The site on this type II toxin-antitoxin system RelE/ParE family toxin posed a mixed chemical problem. A helix ran from acidic residues through a polar middle to a hydrophobic end, beside a strand whose backbone offered hydrogen bonds. The binder was a 118-residue nanobody. All structures and effects on binding here were computed predictions, plausible at best, and none was measured.

Target sequence: MATLVISRVASADQADILQDIGQAAGANVAETYQDRFTQLFSILVVQPEIGAPRPELGRAVRLCLVQPYNVYYRFDRARDEVRILRILHGRRDITRGMMTP

Starting nanobody: QVQLQESGGGLVQAGGSLRLSCAASGTTISTYDMGWYRQAPGKEREFVATISPRGVTFYADSVKGRFTISRDNAKNTVYLQMNSLKPEDTAVYYCAVFIVGKRASLYWGQGTQVTVSS

Here is the predicted structure of the unmutated complex.
Amino acid sequence: MATLVISRVASADQADILQDIGQAAGANVAETYQDRFTQLFSILVVQPEIGAPRPELGRAVRLCLVQPYNVYYRFDRARDEVRILRILHGRRDITRGMMTP
Amino acid sequence: QVQLQESGGGLVQAGGSLRLSCAASGTTISTYDMGWYRQAPGKEREFVATISPRGVTFYADSVKGRFTISRDNAKNTVYLQMNSLKPEDTAVYYCAVFIVGKRASLYWGQGTQVTVSS
């Protein structure tokens, strides 16, 4: 079983998203999204390779969805570690440099 | 310090139902995400269902519509109602708590065997 670390940048991504949702749709909706992110993380600890590979964004980078948000992570098999790299809106243009936490 | 004890497993015919229980001690689970996972012989442990502190649920595609996760925070217990069971549901079922700290991880119960005969 892997352990999971949320990068400092991904933590900030999540906080900004939840604040924006809270302003636009209310605290209950923001809390539901927080729950959905946390549930995805708990699944990735057990099945870290379910995300779609995105090698063009960096070594071992994978993508899972919490619509409309893209959750980018890396699985390091040698360390048995999932690292959440970024949480970004799906319409955003993505570059390799955005995956260096 | 957290301890999870699953119960309710057993042998059941295909099409039948079972209800699993997961009693927690050593911590109050009301603020944690809880989940059920399963492991068949020779296979990796896989996600079955999760429930958030607020009651938001999520299910593996293979069990959607057949399994229901629920929680009773007053009893410090999580349940998995399993209906329309199939032989491919045969596995050891594990309850787990997802604890977020500096490093997040799952903490596991000992498991309960579910065997579905054809």

Numbering ran sequentially along each chain, with no antibody scheme. Every round mutated the baseline, the best nanobody so far.

In round 1, S52Y/F58W made predicted binding much weaker. In CDR2, Ser52 had hydrogen-bonded to target Asp35, and Phe58 had rested on target Ile43. The variant had no reliable placement. Crowding by the larger rings was plausible, but neither could be singled out.

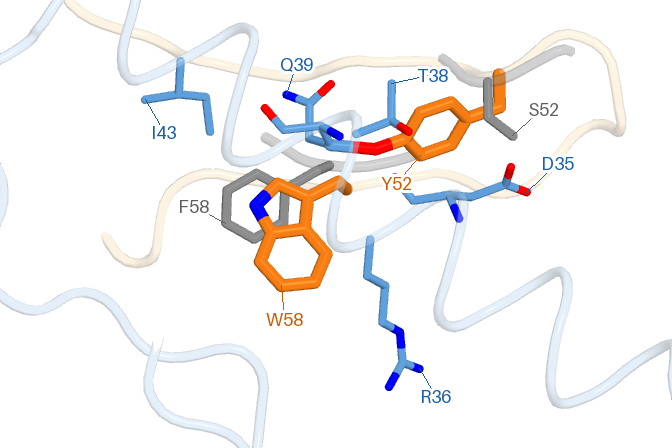
S52Y/F58W near target Asp35, Gln39 and Ile43, with old side chains gray, new ones orange and target residues blue. In every panel, a dashed line is a polar contact in that particular model; the text goes by what most predictions agree on, which may be fewer bonds.

Round 2, R103N/L106W in CDR3, went down as strongly unfavorable for predicted binding. Arg103 had hydrogen-bonded to target Thr3, lain against Val5 and paired with Glu81, whereas the shorter, neutral Asn103 held no lasting contact. Trp106 traded target Val45 for Met1 and Ser42. The backbone hydrogen bond from binder Ala104 to target Leu4 also disappeared, suggesting a loosened hold on the strand.

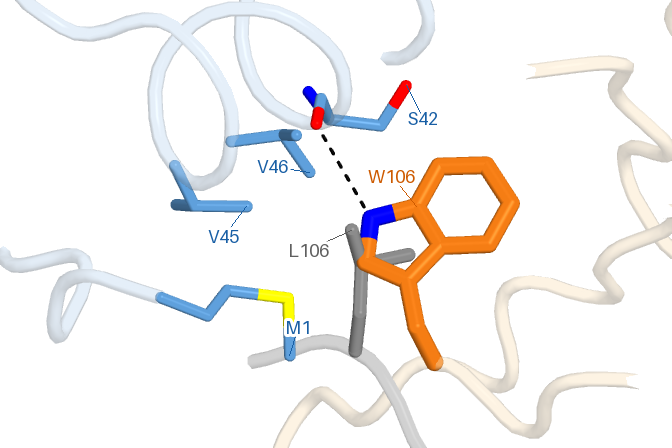
L106W with target Met1, Ser42, Val45 and Val46.

In round 3, the modelled effect of A104P/S105P was about neutral, and the baseline stayed. Proline lacks a backbone NH, which may explain why position 104 lost its bond to target Leu4. Binder Arg103 lost its partners too. Perhaps in compensation, Pro105 reached target Val45, and framework Tyr37 bonded to the backbone of target Ser42.

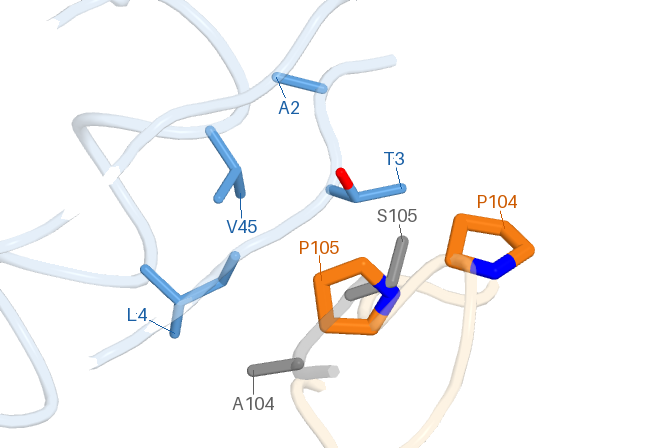
A104P/S105P with target Ala2, Thr3, Leu4 and Val45.

Round 4 tried R54Y/L106V, and computed engagement was sharply reduced. Arg54 in CDR2 had formed salt bridges with target Glu31 and Asp35, while Leu106 had covered target Val45. No dependable pose emerged. Tyrosine lacks arginine's charge and valine lacks leucine's reach, so either could have contributed.

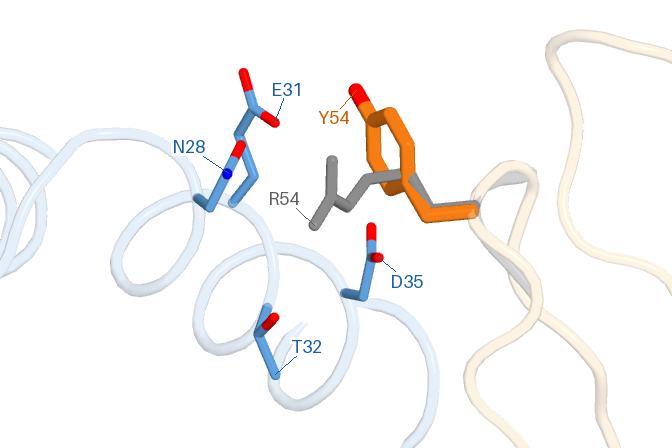
R54Y laid onto the earlier pose, near target Glu31 and Asp35.

With S52L/T57Y installed in round 5, the nanobody was predicted to be a far inferior binder. Leucine removed the hydroxyl that Ser52 had offered target Asp35, and tyrosine added bulk where Thr57 had only grazed target Gln39. The complex was too uncertain to show new contacts.

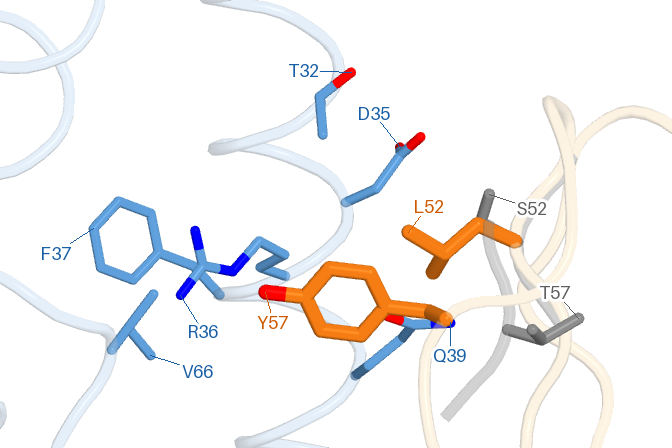
S52L/T57Y laid onto the earlier pose, near target Asp35, Arg36 and Gln39.

In round 6, I51L/L106V greatly weakened predicted binding and left no trustworthy pose. Ile51 in CDR2 had scarcely met target Gln39, so any effect there may have come through loop shape. Valine at 106 might again have fallen short of target Val45.

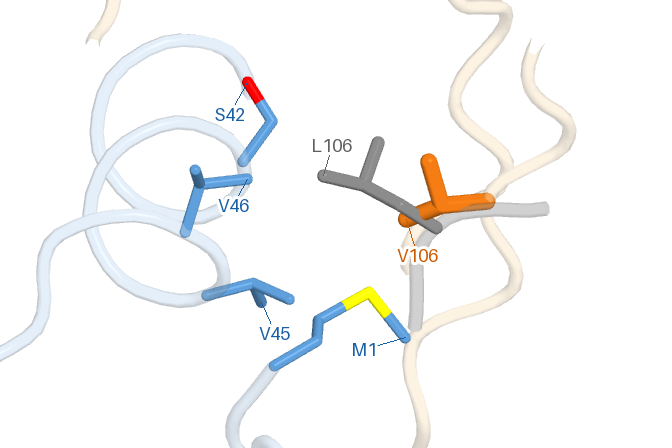
L106V with target Met1, Ser42, Val45 and Val46.

Round 7, V56H/L106W, came out as strongly unfavorable for modelled binding. Val56 had touched target Asp35 and made a backbone hydrogen bond with Gln39; His56 bonded to Asp35 instead and touched Thr32. Trp106 spread over target Ser42, Val45 and Val46, while framework Phe47 lost its backbone bond with target Gln47. The bigger rings may have gained contact at the expense of backbone fit.

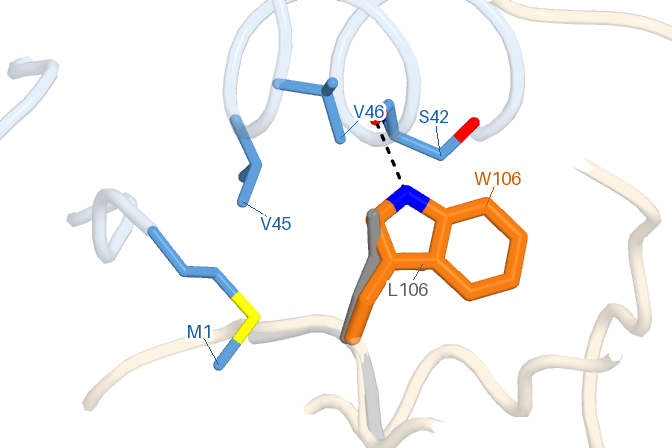
L106W among target Met1, Ser42, Val45 and Val46.

In round 8, the predicted effect of F98Y/S105M in CDR3 was severely detrimental. Tyr98 sat on target Thr38, Phe41 and Ser42, as phenylalanine had. Met105 found no stable partner, though serine had only brushed target Ala2 and Thr3. These contacts did not explain so large a loss.

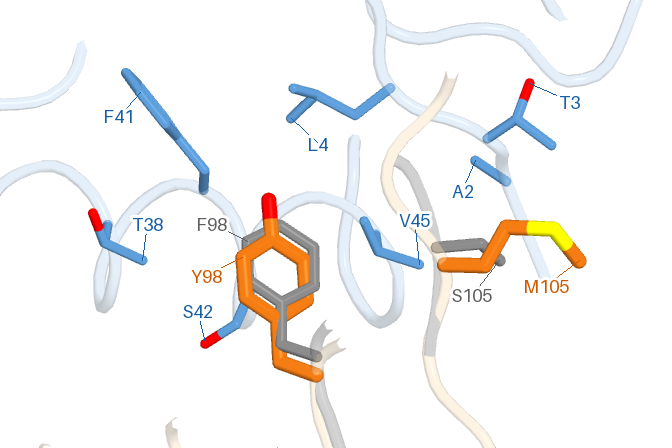
F98Y/S105M with target Ala2, Thr3, Thr38, Phe41 and Ser42.

Round 9 introduced S52P/R54S, and modelled engagement fell far below the baseline. The nanobody adopted a different pose, with Pro52 against target Arg36 and Ser54 disengaged. Removing both the hydroxyl and the positive charge probably released CDR2 from the acidic patch at target Glu31 and Asp35.

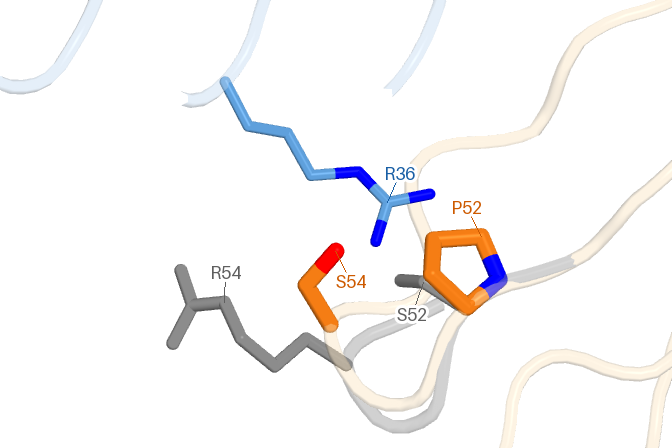
S52P/R54S near target Arg36, with the old binder laid onto the new pose.

Carrying R103K/L106V in round 10, the nanobody was expected to be a much poorer binder, and its placement was unresolved. Lysine kept the charge suited to target Glu81 but lacked arginine's broad hydrogen-bonding group. Because the side chain facing target Val45 was also shortened, lysine's own effect remained unknown.

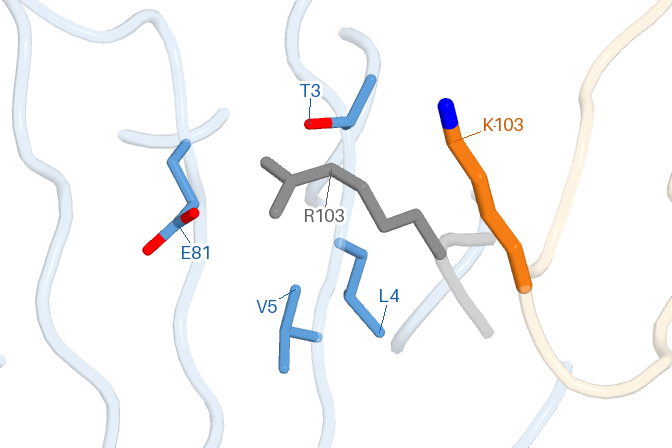
R103K laid onto the earlier pose, near target Thr3, Val5 and Glu81.

In round 11, F58Y/L106R made computed binding far weaker, with no credible pose. Phe58 and Leu106 had lain against target Ile43 and Val45, respectively. Bringing a hydroxyl and a charge to those nonpolar partners may have cost hydration without offering anything in return.

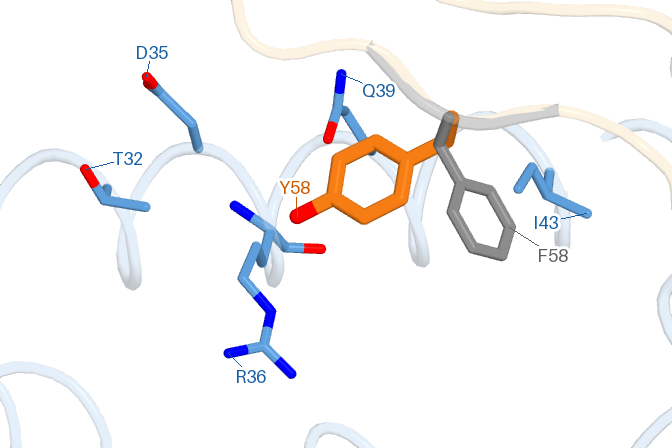
F58Y laid onto the earlier pose, near target Gln39 and Ile43.

Round 12, K102E/A104S in CDR3, registered as favorable for predicted binding, and both mutations entered the baseline. Lys102 had lacked a regular partner, and Glu102 only skimmed target Leu4 and Val5. Ser104 retained alanine's packing and backbone bond with target Leu4. The charge reversal or the small added hydroxyl may have helped, but the nearly unchanged contacts gave no clear cause.

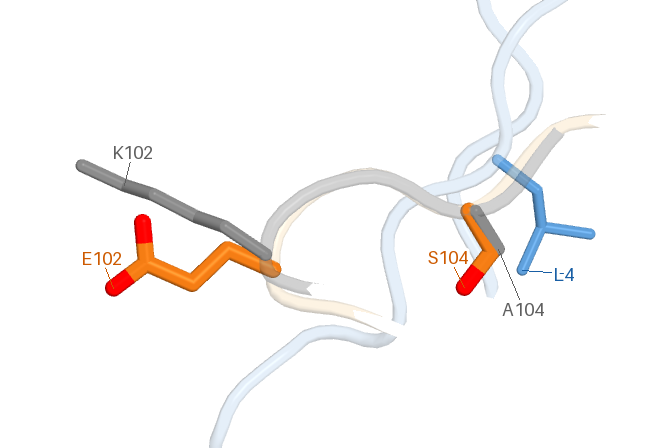
K102E/A104S with target Leu4.

In round 13, the computed effect of E102Y/S104D was heavily detrimental. Tyr102 stayed at the margin, Asp104 lost the hold that serine had on target Leu4, and binder Arg103 let go of target Thr3, Val5 and Glu81. A carboxylate was probably hard to accommodate beside that leucine.

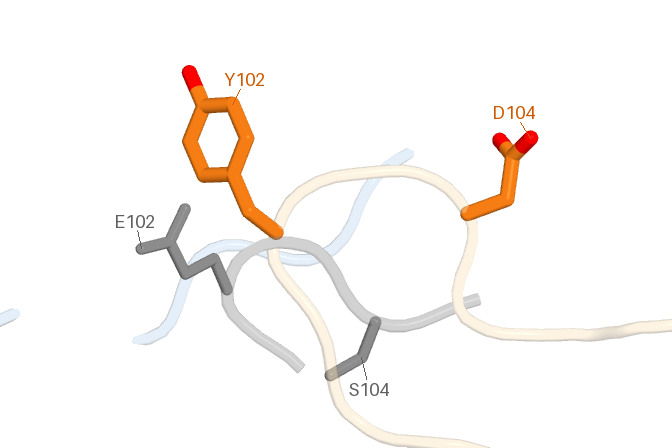
E102Y/S104D, with the old binder laid onto the new pose.

Round 14 tested T50Q/S52G in CDR2, and predicted engagement was greatly reduced. Thr50 had hydrogen-bonded to target Gln39; the longer Gln50 leaned on that residue and bonded to target Ser42 instead. Gly52 hardly reached target Asp35. Binder Phe47 and Val56 lost their backbone bonds, and binder Asp33 came close to target Asp35, suggesting a shifted fit with charge repulsion.

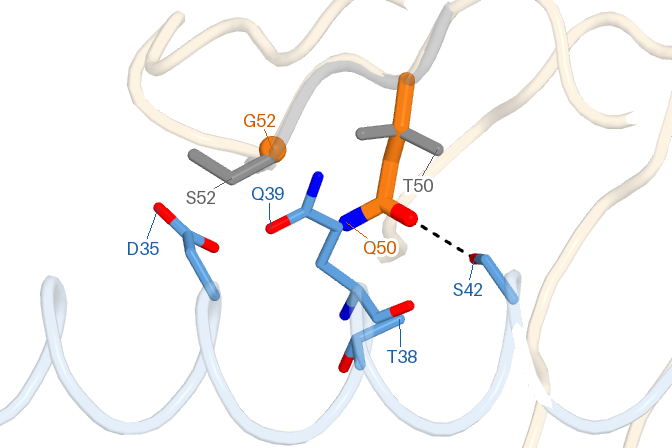
T50Q/S52G near target Asp35, Gln39 and Ser42, with the old binder laid onto the new pose.

With R54Y/E102F in round 15, the nanobody was modelled as a far worse binder and could not be placed reliably. In the baseline, Arg54 had rested on target Glu31 and paired with Asp35, while Glu102 was peripheral. Losing that salt bridge was a reasonable suspect, although the mutations were not separated.

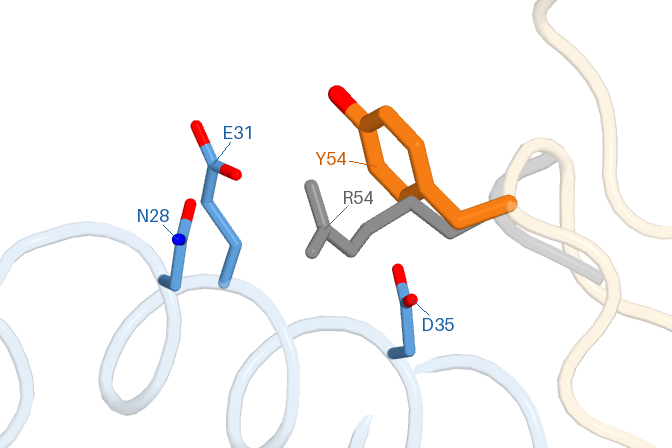
R54Y laid onto the earlier pose, near target Asn28, Glu31 and Asp35.

In round 16, E102I/L106E made expected binding much weaker, again without a settled pose. The pair removed a charge from the edge of the interface and put one where Leu106 had met target Val45. That nonpolar surface probably could not compensate for dehydrating a glutamate.

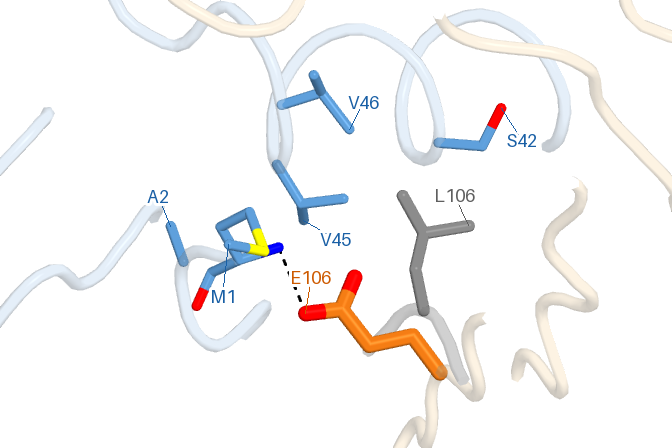
L106E with target Met1, Ser42, Val45 and Val46.

Round 17, F98H/S104L, was marked strongly unfavorable for predicted binding. His98 hydrogen-bonded to target Ser42 but gave up phenylalanine's packing across Thr38, Phe41 and Ser42. Leu104 kept the backbone bond to target Leu4 and extended to Phe41, Ser42 and Val45. That added packing apparently failed to offset the losses, which included hydrogen bonds from binder Thr50 and Arg103.

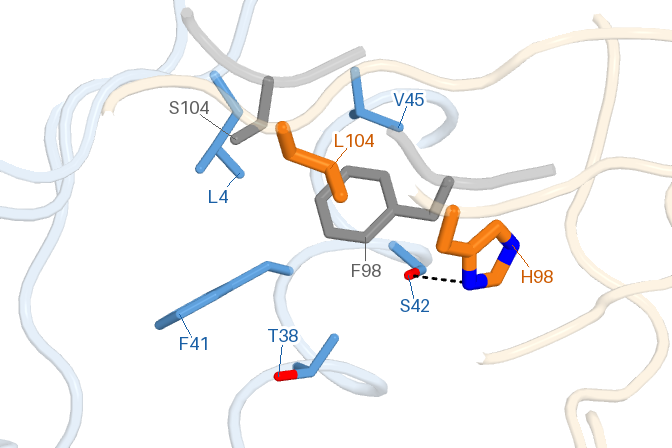
F98H/S104L with target Leu4, Thr38, Phe41, Ser42 and Val45.

In round 18, the predicted effect of D33V/F58L was favorable, and both mutations were carried forward. In CDR1, Val33 kept aspartate's contact with target Thr38 and added Gln39. Leu58 settled on target Gln39, where phenylalanine had used Ile43. Binder Ser52 and Val56 also closed on that glutamine, and Arg54 gained a backbone bond with target Asp35. Removing a negative charge and trimming a ring may together have let the loops sit closer to the helix.

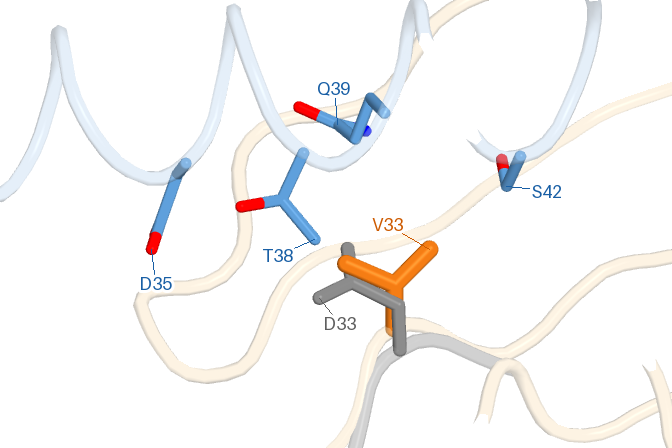
D33V with target Asp35, Thr38, Gln39 and Ser42.

Round 19 brought V33I/S104V, and computed engagement dropped steeply relative to the baseline. Ile33 still touched target Thr38 and Gln39, but binder Ser52 and Arg54 lost some contact with the helix. Val104 remained against target Leu4 without the backbone bond. Even modest extra bulk may have disturbed the fit at either position.

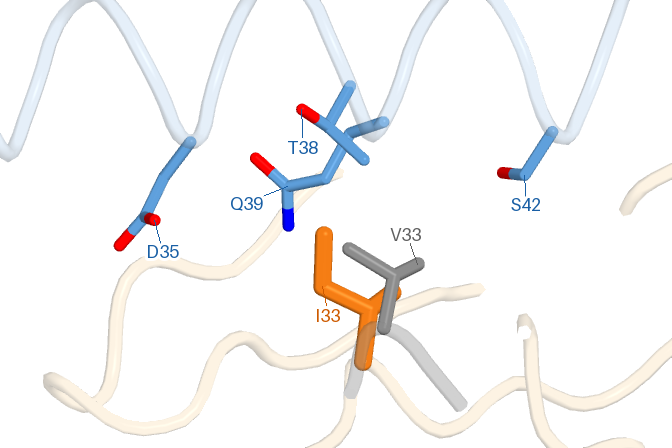
V33I with target Asp35, Thr38, Gln39 and Ser42.

The best design came from round 18 and carried D33V/F58L/K102E/A104S. It was predicted to bind far better than the starting nanobody, with a confidently modelled interface.

Final sequence: QVQLQESGGGLVQAGGSLRLSCAASGTTISTYVMGWYRQAPGKEREFVATISPRGVTLYADSVKGRFTISRDNAKNTVYLQMNSLKPEDTAVYYCAVFIVGERSSLYWGQGTQVTVSS

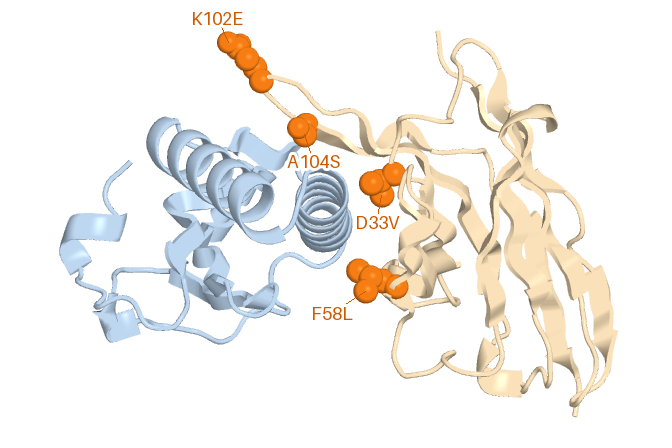
The whole final complex, with the target pale blue, the binder pale orange and the side chains that differ from the start as orange spheres.

Along the helix, the predictions favored a binder that followed the target's changing chemistry. Positive Arg54 and small, hydroxyl-bearing Ser52 suited the acidic patch of target Glu31 and Asp35. Compact aliphatic Val33, Val56 and Leu58 surrounded target Gln39, with Thr50 supplying a hydrogen bond. Farther along, binder Phe98 covered target Thr38, Phe41 and Ser42, and Leu106 met target Val45. Framework Tyr37, Arg45, Phe47 and Trp108 held the end around target Ile43 and Val46.

At the strand, the predictions favored binder Arg103 reaching target Thr3, Val5 and Glu81, and a small residue at 104 pairing with the backbone of target Leu4, with Glu102 at the rim. They generally disfavored extra bulk in CDR2, loss of either loop arginine, charge against nonpolar surface, and new packing bought with existing hydrogen bonds. Every variant that replaced binder Ser52, Arg54, Phe98, Arg103 or Leu106 fared far worse in the modelling. Since the mutations always came in pairs, each preference at a single position remained an inference.